Mutating an antibody Fv against a bacterial RidA family protein

An arginine, set on a helix between glutamate and phenylalanine side chains, was the most distinctive residue of the site on the target, a bacterial RidA family protein. The binder was an antibody Fv comprising a heavy chain (HC) and a light chain (LC). All structures and binding effects described here came from a prediction model, and none was measured in a laboratory.

Target sequence: MTEQLIGSEPFYSTTRRAGDTLYLSGFGPVDGDLNVVGVDIIEQTRFTMAAMCRALEADGGKPGQLVRVNVFLLNMEDRDGFNEAYMEFFEGPPMPTRRLIGAGDLYKGILVEIDGVAWLGE

Starting design: VH: EVQLVESGGGLVRPGRSLRLSCTVSGFDFSFKSMSWVRQAPGKGLEWISFISIEKAGGTKEYAASVKGRFTISRDDSKNIAYLQMNSLKTEDTAVYYCTRFGLGYSEDGSTSGMDVWGQGTTVTVSS VL: DIQMTQSPSSLSASVGDRVTITCRTSQDIYIFLAWYQQKPGKAPKLLIFDASRLQTGVPSRFSGSGSGTVFTLTISSLQPEDFAAYYCQQFLSRPFTFGQGTRLEIK

Co-folded model of the target and the binder:
């Protein structure tokens, strides 16, 4: 049940595999009814990371196989809170490479959006 | 093997202090947040304190029942978490558990919540 | 603080019974709920995380369901070793509050 993904066709795929590389669309703290979930950056990041990790698992990957993430924050003042919740999802090195930037606007005023790339090979 | 071992419990009089230790082994302590949870005799579980990893700012949080009296800390080089308990009250009588916390998914799969607990150390506060 | 209320507070059941324990929350916690088992004199043991995901090594007779503000733990065929206390916990935001517990007694 928790494998429901945010984002839908026809405009894009939630995930797309090219050989051993898995590309993941942007995930945000938006539930299946398009409601924003979480009242602050910490809650929103937890929801978003959990959703992205579940999508990765649904495609046969493992969360530790993320090699790249791009992070978009509505407010750069939220960077430290984002990092706190984000780091809870990792057990240590190696970490994915990361870009984190401020966005001028995000869908429905969400505080965070994250996309990523995973390597599913050996 | 992943283990958490609490120590430092004992019998103390109200108003005194006690320091609990949680010795960690079998995983990379520096990548895990830690919590203290207590259980008074015959009662339920009460979360009382949390410390995040140092790389993410080392944020400390406390339940209202202990805020201002208890201090959580960690020494990642020694694999030890601490709970300094000052101004102890009879209401603080409990078994104190340390536990690790993560919301995360490891490269070997997923694990979340408080998946590993110590066996607990007993603190008795009585006059 | 997010309040967690379990029902029933205690129950008795026979080996082989289906048992359901409910946890209600004072606000929407989405799926960020865990269930723990605690046997007398022992530390709690994680059973379920993310409302419905079974922790490794936990027997398949345990299951969790729900989202939002109402969650259930079900034991499909009660075994003698299931005599214990059960606690729900939210982990959406600190303080990571626990429910008051449910004591399950085997007849």
């Amino acid at each position: 049940m928790t494998e429901q993904l945010i984002g839908s066709e026809p405009f894009y795929s939630t995930t797309r595999r090219a050989g051993d590389t898995l590309y993941l669309s942007g995930f945000g703290p938006v539930d299946g009814d398009l409601n924003v979930v979480g009242v602050d950056i910490i809650e929103q990041t937890r929801f978003t990371m959990a959703a992205m990790c579940r999508a990765l698992e649904a495609d046969g990957g493992k969360p530790g196989q993320l090699v790249r993430v791009n992070v978009f924050l509505l407010n750069m003042e939220d960077r430290d809170g984002f990092n706190e919740a984000y780091m809870e999802f990792f057990e240590g090195p190696p970490m994915p490479t990361r870009r984190l930037i401020g966005a001028g606007d995000l869908y429905k005023g969400i505080l965070v959006e994250i996309d990523g790339v995973a390597w599913l090979g050996e | 093997e992943v283990q958490l071992v609490e120590s430092g419990g004992g019998l103390v009089r109200p108003g005194r202090s006690l320091r609990l230790s949680c010795t960690v082994s079998g995983f990379d302590f520096s990548f895990k947040s830690m919590s203290w949870v207590r259980q008074a005799p015959g009662k339920g579980l009460e979360w009382i304190s949390f410390i995040s990893i140092e790389k993410a700012g080392g944020t400390k949080e406390y339940a209202a029942s202990v805020k201002g009296r208890f201090t959580i800390s960690r020494d990642d080089s020694k694999n030890i978490a601490y709970l300094q308990m000052n101004s102890l009250k009879t209401e603080d009588t409990a078994v104190y558990y340390c536990t690790r916390f993560g919301l995360g998914y490891s490269e070997d799969g997923s694990t979340s919540g408080m998946d590993v607990w110590g066996q607990g150390t007993t603190v008795t506060v009585s006059s | 603080d997010i309040q967690m209320t379990q029902s029933p507070s205690s129950l008795s059941a026979s080996v082989g019974d289906r048992v359901t324990i409910t946890c209600r929350t004072s606000q929407d916690i989405y799926i960020f709920l865990a269930w723990y088992q605690q046997k007398p004199g022992k530390a709690p043991k994680l059973l379920i995380f993310d409302a419905s995901r079974l922790q490794t090594g936990v027997p398949s007779r345990f299951s969790g369901s729900g989202s939002g503000t109402v969650f259930t733990l079900t034991i499909s065929s009660l075994q003698p070793e299931d005599f214990a206390a059960y606690y729900c916990q939210q982990f959406l935001s600190r303080p990571f509050t626990f429910g008051q517990g449910t004591r399950l007694e085997i007849k």

Numbering is sequential along each chain rather than by an antibody scheme. Binder residues carry the label HC or LC, and unlabelled residues belong to the target. Initially, the LC faced the helix bearing E43, R46 and F47, while the HC covered E84 to F89 and the following loop. Each round mutated the best design so far, termed the reference, and was compared with it.

(1) LC Y30L was predicted to be harmless, though no improvement. In CDR-L1, the tyrosine had packed on V37, and leucine reached both V37 and F47. This hydrophobic patch apparently accepted either an aromatic or an aliphatic partner. The starting design remained the reference.

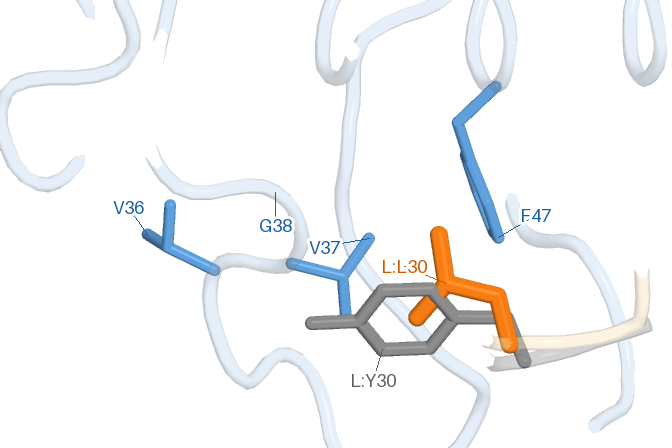
LC Y30L near V37, G38 and F47, with the old side chain in gray, the new one in orange and target residues in blue. Throughout, dashed lines are the polar contacts of just the one model drawn; some don't hold up in repeat predictions, and the text doesn't count them.

(2) HC D28I + LC I31D outperformed the reference in silico. In CDR-H1, an aspartate that grazed E91 became an isoleucine lying against P93. In CDR-L1, an isoleucine that brushed R54 became an aspartate touching M1. Removing an acid near E91 and adding one near R54 both made electrostatic sense, but their contributions could not be separated. Both were carried forward.

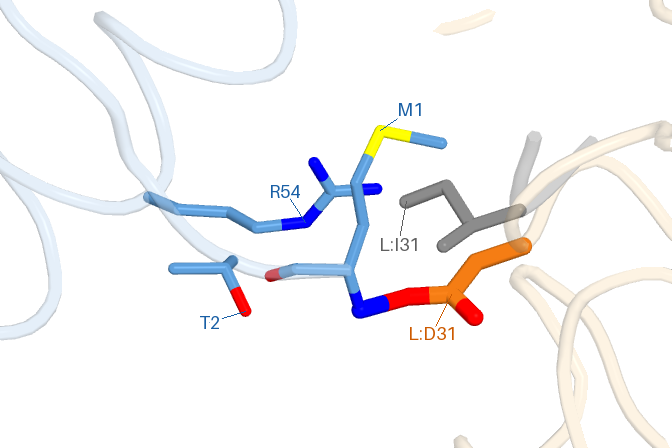
LC I31D with target residues M1, T2 and R54.

(3) LC L92R + LC R94D was computed to be unfavorable. In CDR-L3, LC R92 formed a salt bridge with E43, but the backbone hydrogen bond from this position to R46 disappeared. LC R94 had bridged to E84 despite lying near the like-charged R46, whereas the aspartate found no stable partner. The new ion pair seemingly did not repay these losses, and the mutations were dropped.

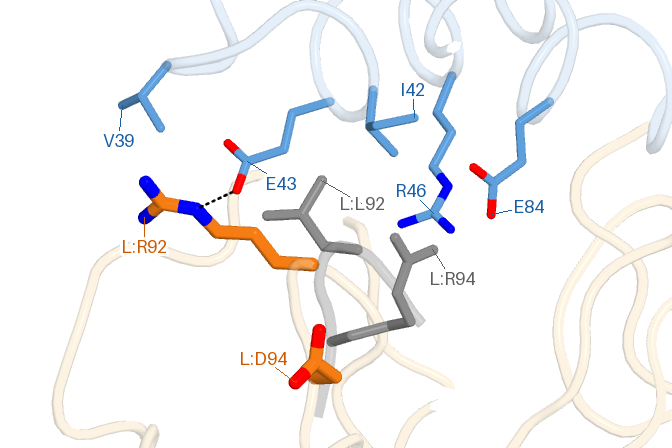
LC L92R + LC R94D with E43, R46 and E84.

(4) HC S33H + LC S93T left predicted binding essentially unchanged. Where serine had only skimmed E88, the CDR-H1 histidine packed on E84 and E88 and hydrogen-bonded to the E84 backbone. The CDR-L3 threonine, however, loosened the contact with E43, and LC F32 lost A50. Gains and losses may have cancelled, and the reference stood.

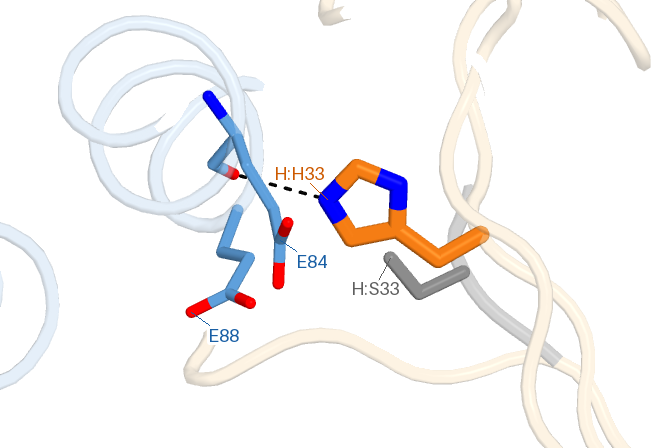
HC S33H beside E84 and E88.

(5) HC F31Y was neutral according to the model and was not retained. The CDR-H1 ring stayed on M87, G92, P93 and M95 but left E91. Nearby, HC K32 traded its salt bridge with E91 for a hydrogen bond to the F90 backbone. This largely nonpolar surface appeared to tolerate the hydroxyl without rewarding it.

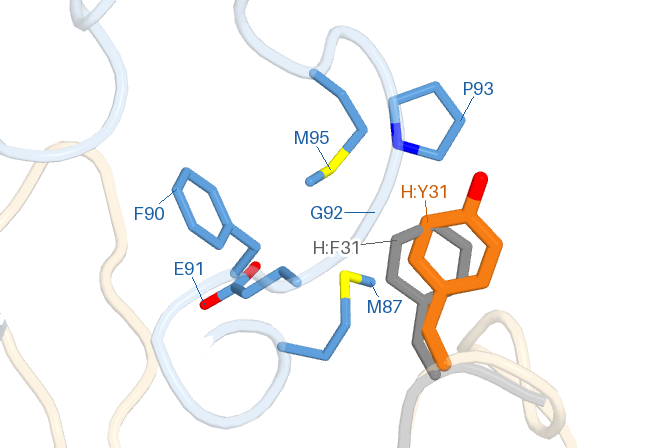
HC F31Y against M87 and the loop residues F90 to P93 and M95.

(6) HC S33T + HC K55R made no appreciable difference in silico. Threonine, like serine, hardly reached E88, and the CDR-H2 arginine only brushed D80, where lysine had lacked a steady contact. Both positions seemed too peripheral for conservative substitutions to matter. The backbone bond between LC L92 and R46 was also lost, with no net penalty. Neither mutation was kept.

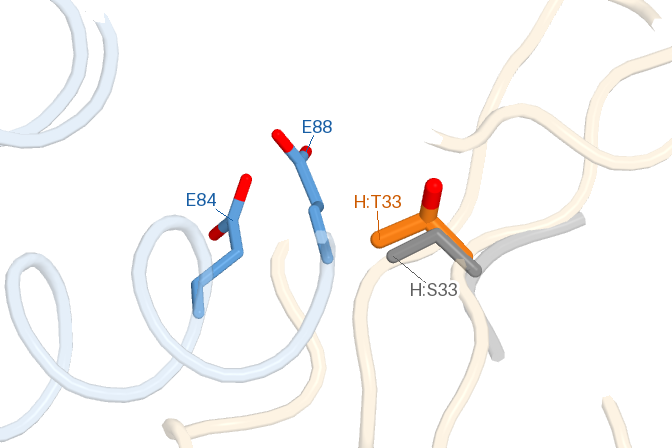
HC S33T near E84 and E88.

(7) HC F101L + HC L103F was predicted to be harmless but no better, leaving the reference in place. The exchange in CDR-H3 reduced packing on E88 at HC position 101 to light contacts with R46 and E88. HC F103 still covered E88 and F89, but lacked the leucine's contact with R46 and its backbone bond to E88. The relocated ring may have compensated for the one removed.

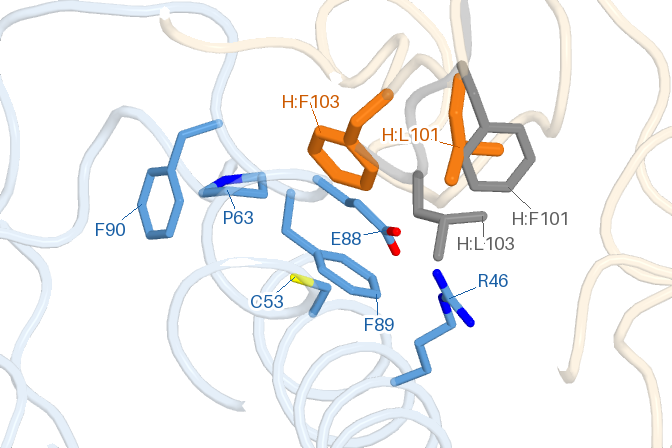
HC F101L + HC L103F among R46, E88 and F89.

(8) With HC I53V + HC E107P, the design was more likely to bind, by the model, and became the reference. The CDR-H2 valine packed on M87 as isoleucine had. In CDR-H3, proline gave up the glutamate's marginal contact with K62, while HC T111 gained hydrogen bonds to E91 and HC K32 bonded to the F90 backbone. Proline restricts backbone motion and may have settled the loop, although neither mutation was tested alone.

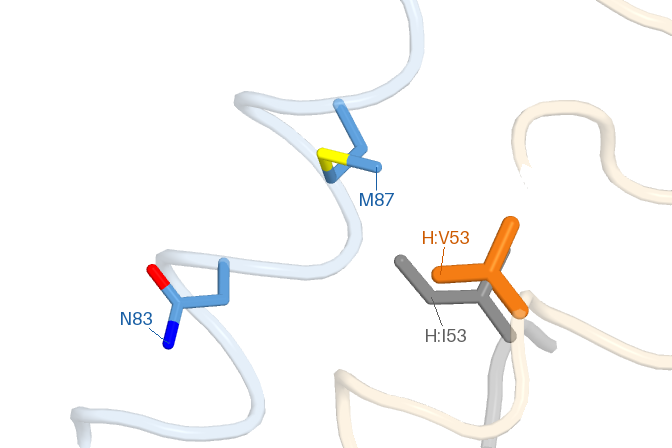
HC I53V next to N83 and M87.

(9) HC T111Y + LC L92Y was predicted to be very harmful and was discarded. HC Y111 packed on E91 and bonded to its backbone, replacing the threonine's hydrogen bonds, while HC K32 lost its salt bridge to that glutamate. LC Y92 reached the G38 backbone but abandoned E43 and R46. Either ring could have been too bulky for the arrangement it inherited.

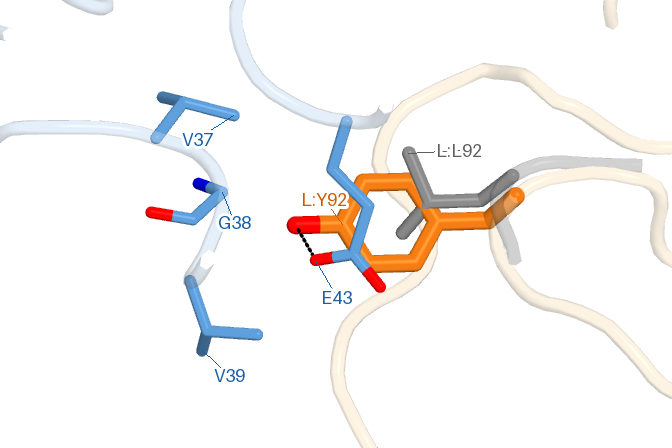
LC L92Y with V37, G38, V39 and E43.

(10) LC D31V + LC R94Q underperformed by a wide margin in silico and was rejected. Valine, like aspartate, only grazed R54, but offered no complementary charge. Glutamine relieved the like-charge pairing with R46 at the price of the salt bridge to E84. Together with round 3, this suggested that LC R94 was worth keeping, though both rounds included a second mutation.

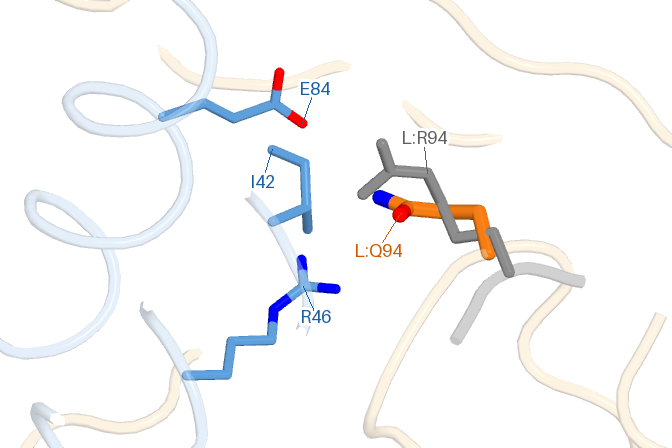
LC R94Q with I42, R46 and E84.

(11) HC S52A + LC F91W was computed to be unfavorable, so the reference was retained. The CDR-H2 alanine packed on E84 just as serine had, and the CDR-L3 tryptophan remained, like phenylalanine, at the fringe of R46. The contacts did not explain the decline.

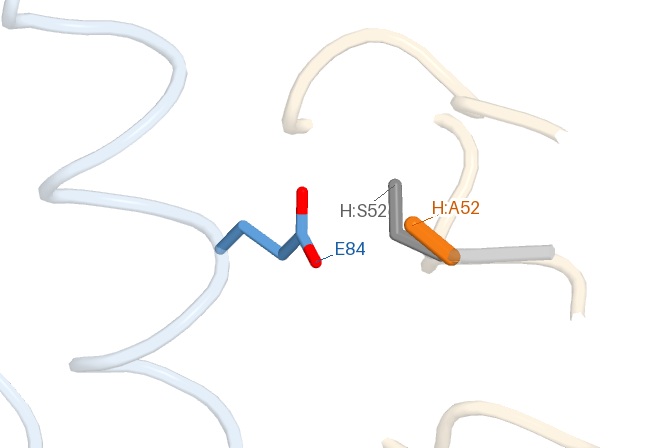
HC S52A beside E84.

(12) HC F101M made the design far less likely to bind, by the model, and was not adopted. Phenylalanine had rested on E88, whereas methionine held no consistent target contact. The backbone bond between HC L103 and E88 also vanished, as did the bond from HC K32 to F90. A flexible side chain probably could not brace CDR-H3 as the ring had.

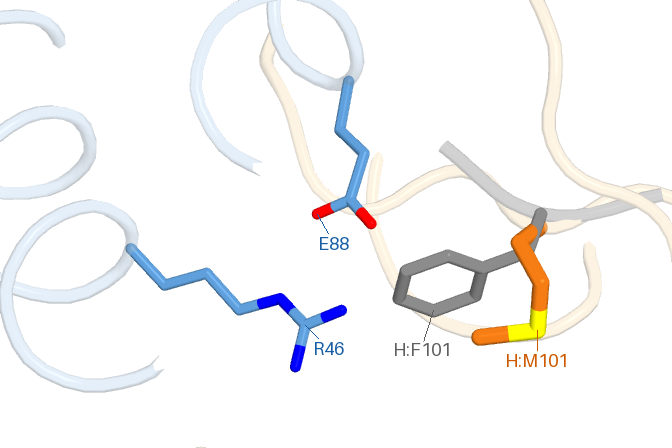
HC F101M near R46 and E88.

(13) HC Y105W + LC L92K underperformed in silico and was set aside. The larger CDR-H3 ring extended its packing from E57 to include C53 and P63. LC K92 formed a salt bridge with E43 but lost the backbone bond to R46. As in round 3, a cation here accompanied a poorer prediction, although the tryptophan could also have been responsible.

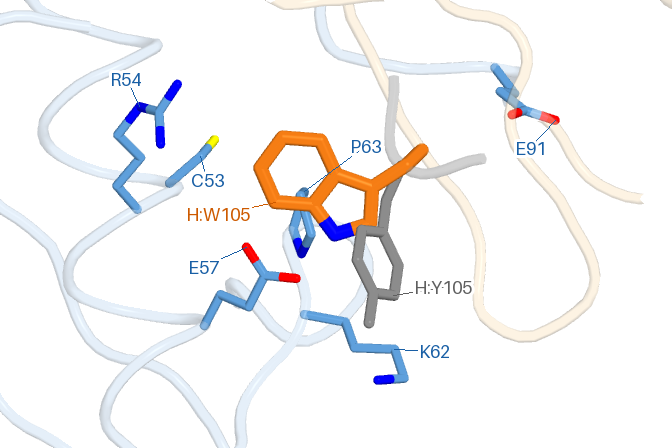
HC Y105W among C53, R54, E57 and P63.

(14) LC F96W was predicted to be strongly harmful and was not carried forward. The CDR-L3 phenylalanine had packed on R46, which tryptophan scarcely touched, and HC S110 and HC T111 lost contacts with E91. Aromatic rings pair well with arginine, but the larger indole presumably fitted poorly and disturbed the neighboring HC loop.

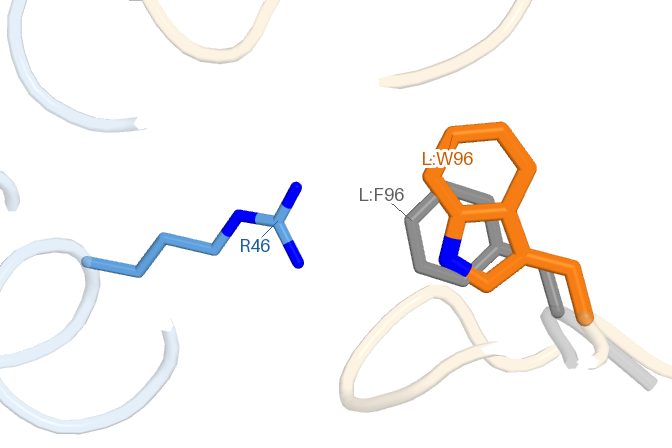
LC F96W beside R46.

(15) HC F101E was computed to be highly unfavorable, and the reference stayed. Packing on E88 gave way to a carboxylate close to that acidic residue, which probably caused repulsion. A new salt bridge between LC R94 and E88 did not rescue the design, and HC contacts with F90 and E91 were lost, much as with methionine.

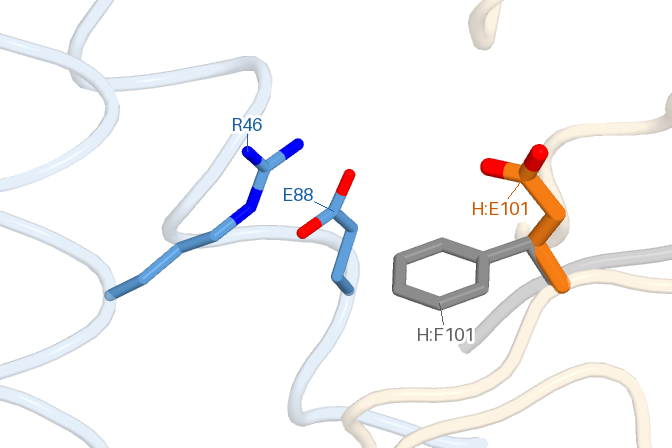
HC F101E near R46 and E88.

(16) HC G102I was predicted to be helpful and gave the new reference. Glycine had skimmed E88, and isoleucine only skimmed E91, so the benefit was probably indirect. HC Y105 shifted from E57 onto A50 and C53 and hydrogen-bonded to R54. The branched residue may have constrained CDR-H3 in a better-fitting shape, despite the loss of the HC K32 salt bridge and the HC L103 backbone bond.

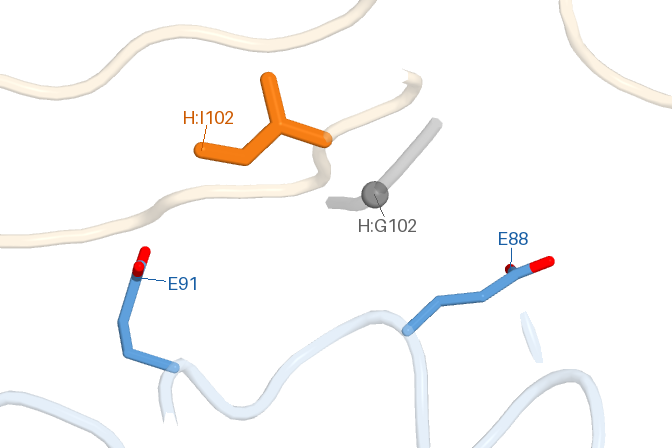
HC G102I with E88 and E91.

(17) HC F31Y + LC F32Q left the design much less likely to bind, by the model, and was discarded. HC Y31 lost contact with F90 and E91. In CDR-L1, phenylalanine had spanned R46, F47 and A50, while glutamine hydrogen-bonded to R46 and packed only on F47. HC Y105 also withdrew from A50 and R54. Because HC F31Y had been neutral in round 5, the loss of the LC ring was the likelier cause, although the background had since changed.

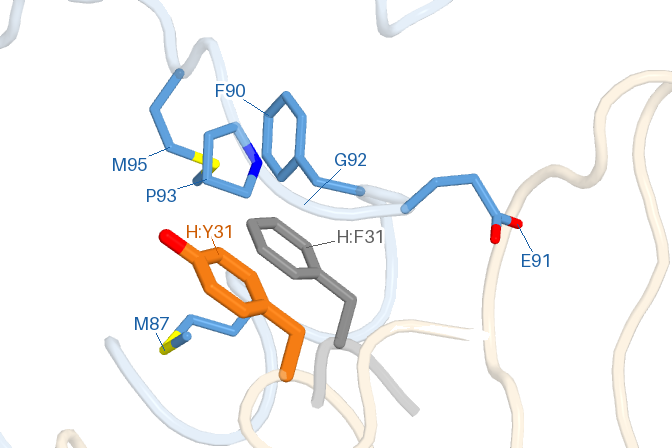
HC F31Y against M87, F90, E91, G92, P93 and M95.

The best design was that of round 16, combining HC D28I + HC I53V + HC G102I + HC E107P + LC I31D. It greatly outperformed the starting design in silico, and its interface was modelled with confidence.

Final design: VH: EVQLVESGGGLVRPGRSLRLSCTVSGFIFSFKSMSWVRQAPGKGLEWISFISVEKAGGTKEYAASVKGRFTISRDDSKNIAYLQMNSLKTEDTAVYYCTRFILGYSPDGSTSGMDVWGQGTTVTVSS VL: DIQMTQSPSSLSASVGDRVTITCRTSQDIYDFLAWYQQKPGKAPKLLIFDASRLQTGVPSRFSGSGSGTVFTLTISSLQPEDFAAYYCQQFLSRPFTFGQGTRLEIK

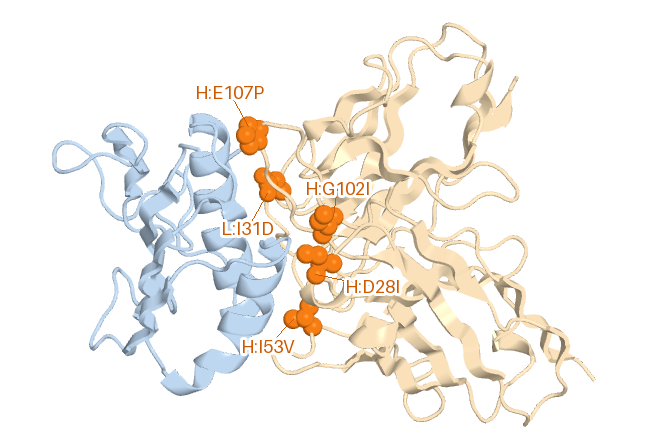
The final complex, with the target in pale blue, the binder in pale orange and side chains that differ from the start as orange spheres.

Overall, the predictions favored aromatic and hydrophobic packing at the center of this site: LC F32 and LC F96 around R46, HC F101 and HC L103 on E88 and F89, and HC F31 over M87 and the adjoining loop. They also favored a conformationally restricted CDR-H3 that laid HC Y105 against A50, C53 and R54. Complementary charges framed this core, with LC D31 and LC D50 paired with R54, LC R53 with E57, and LC R94 with E84. The changes to avoid, by the model, were methionine or glutamate at HC position 101 and tryptophan at LC position 96. On the weaker evidence of paired mutations, the predictions also disfavored a polar replacement for LC F32, removal of LC R94, and cationic or bulky substitutes for LC L92 beside E43.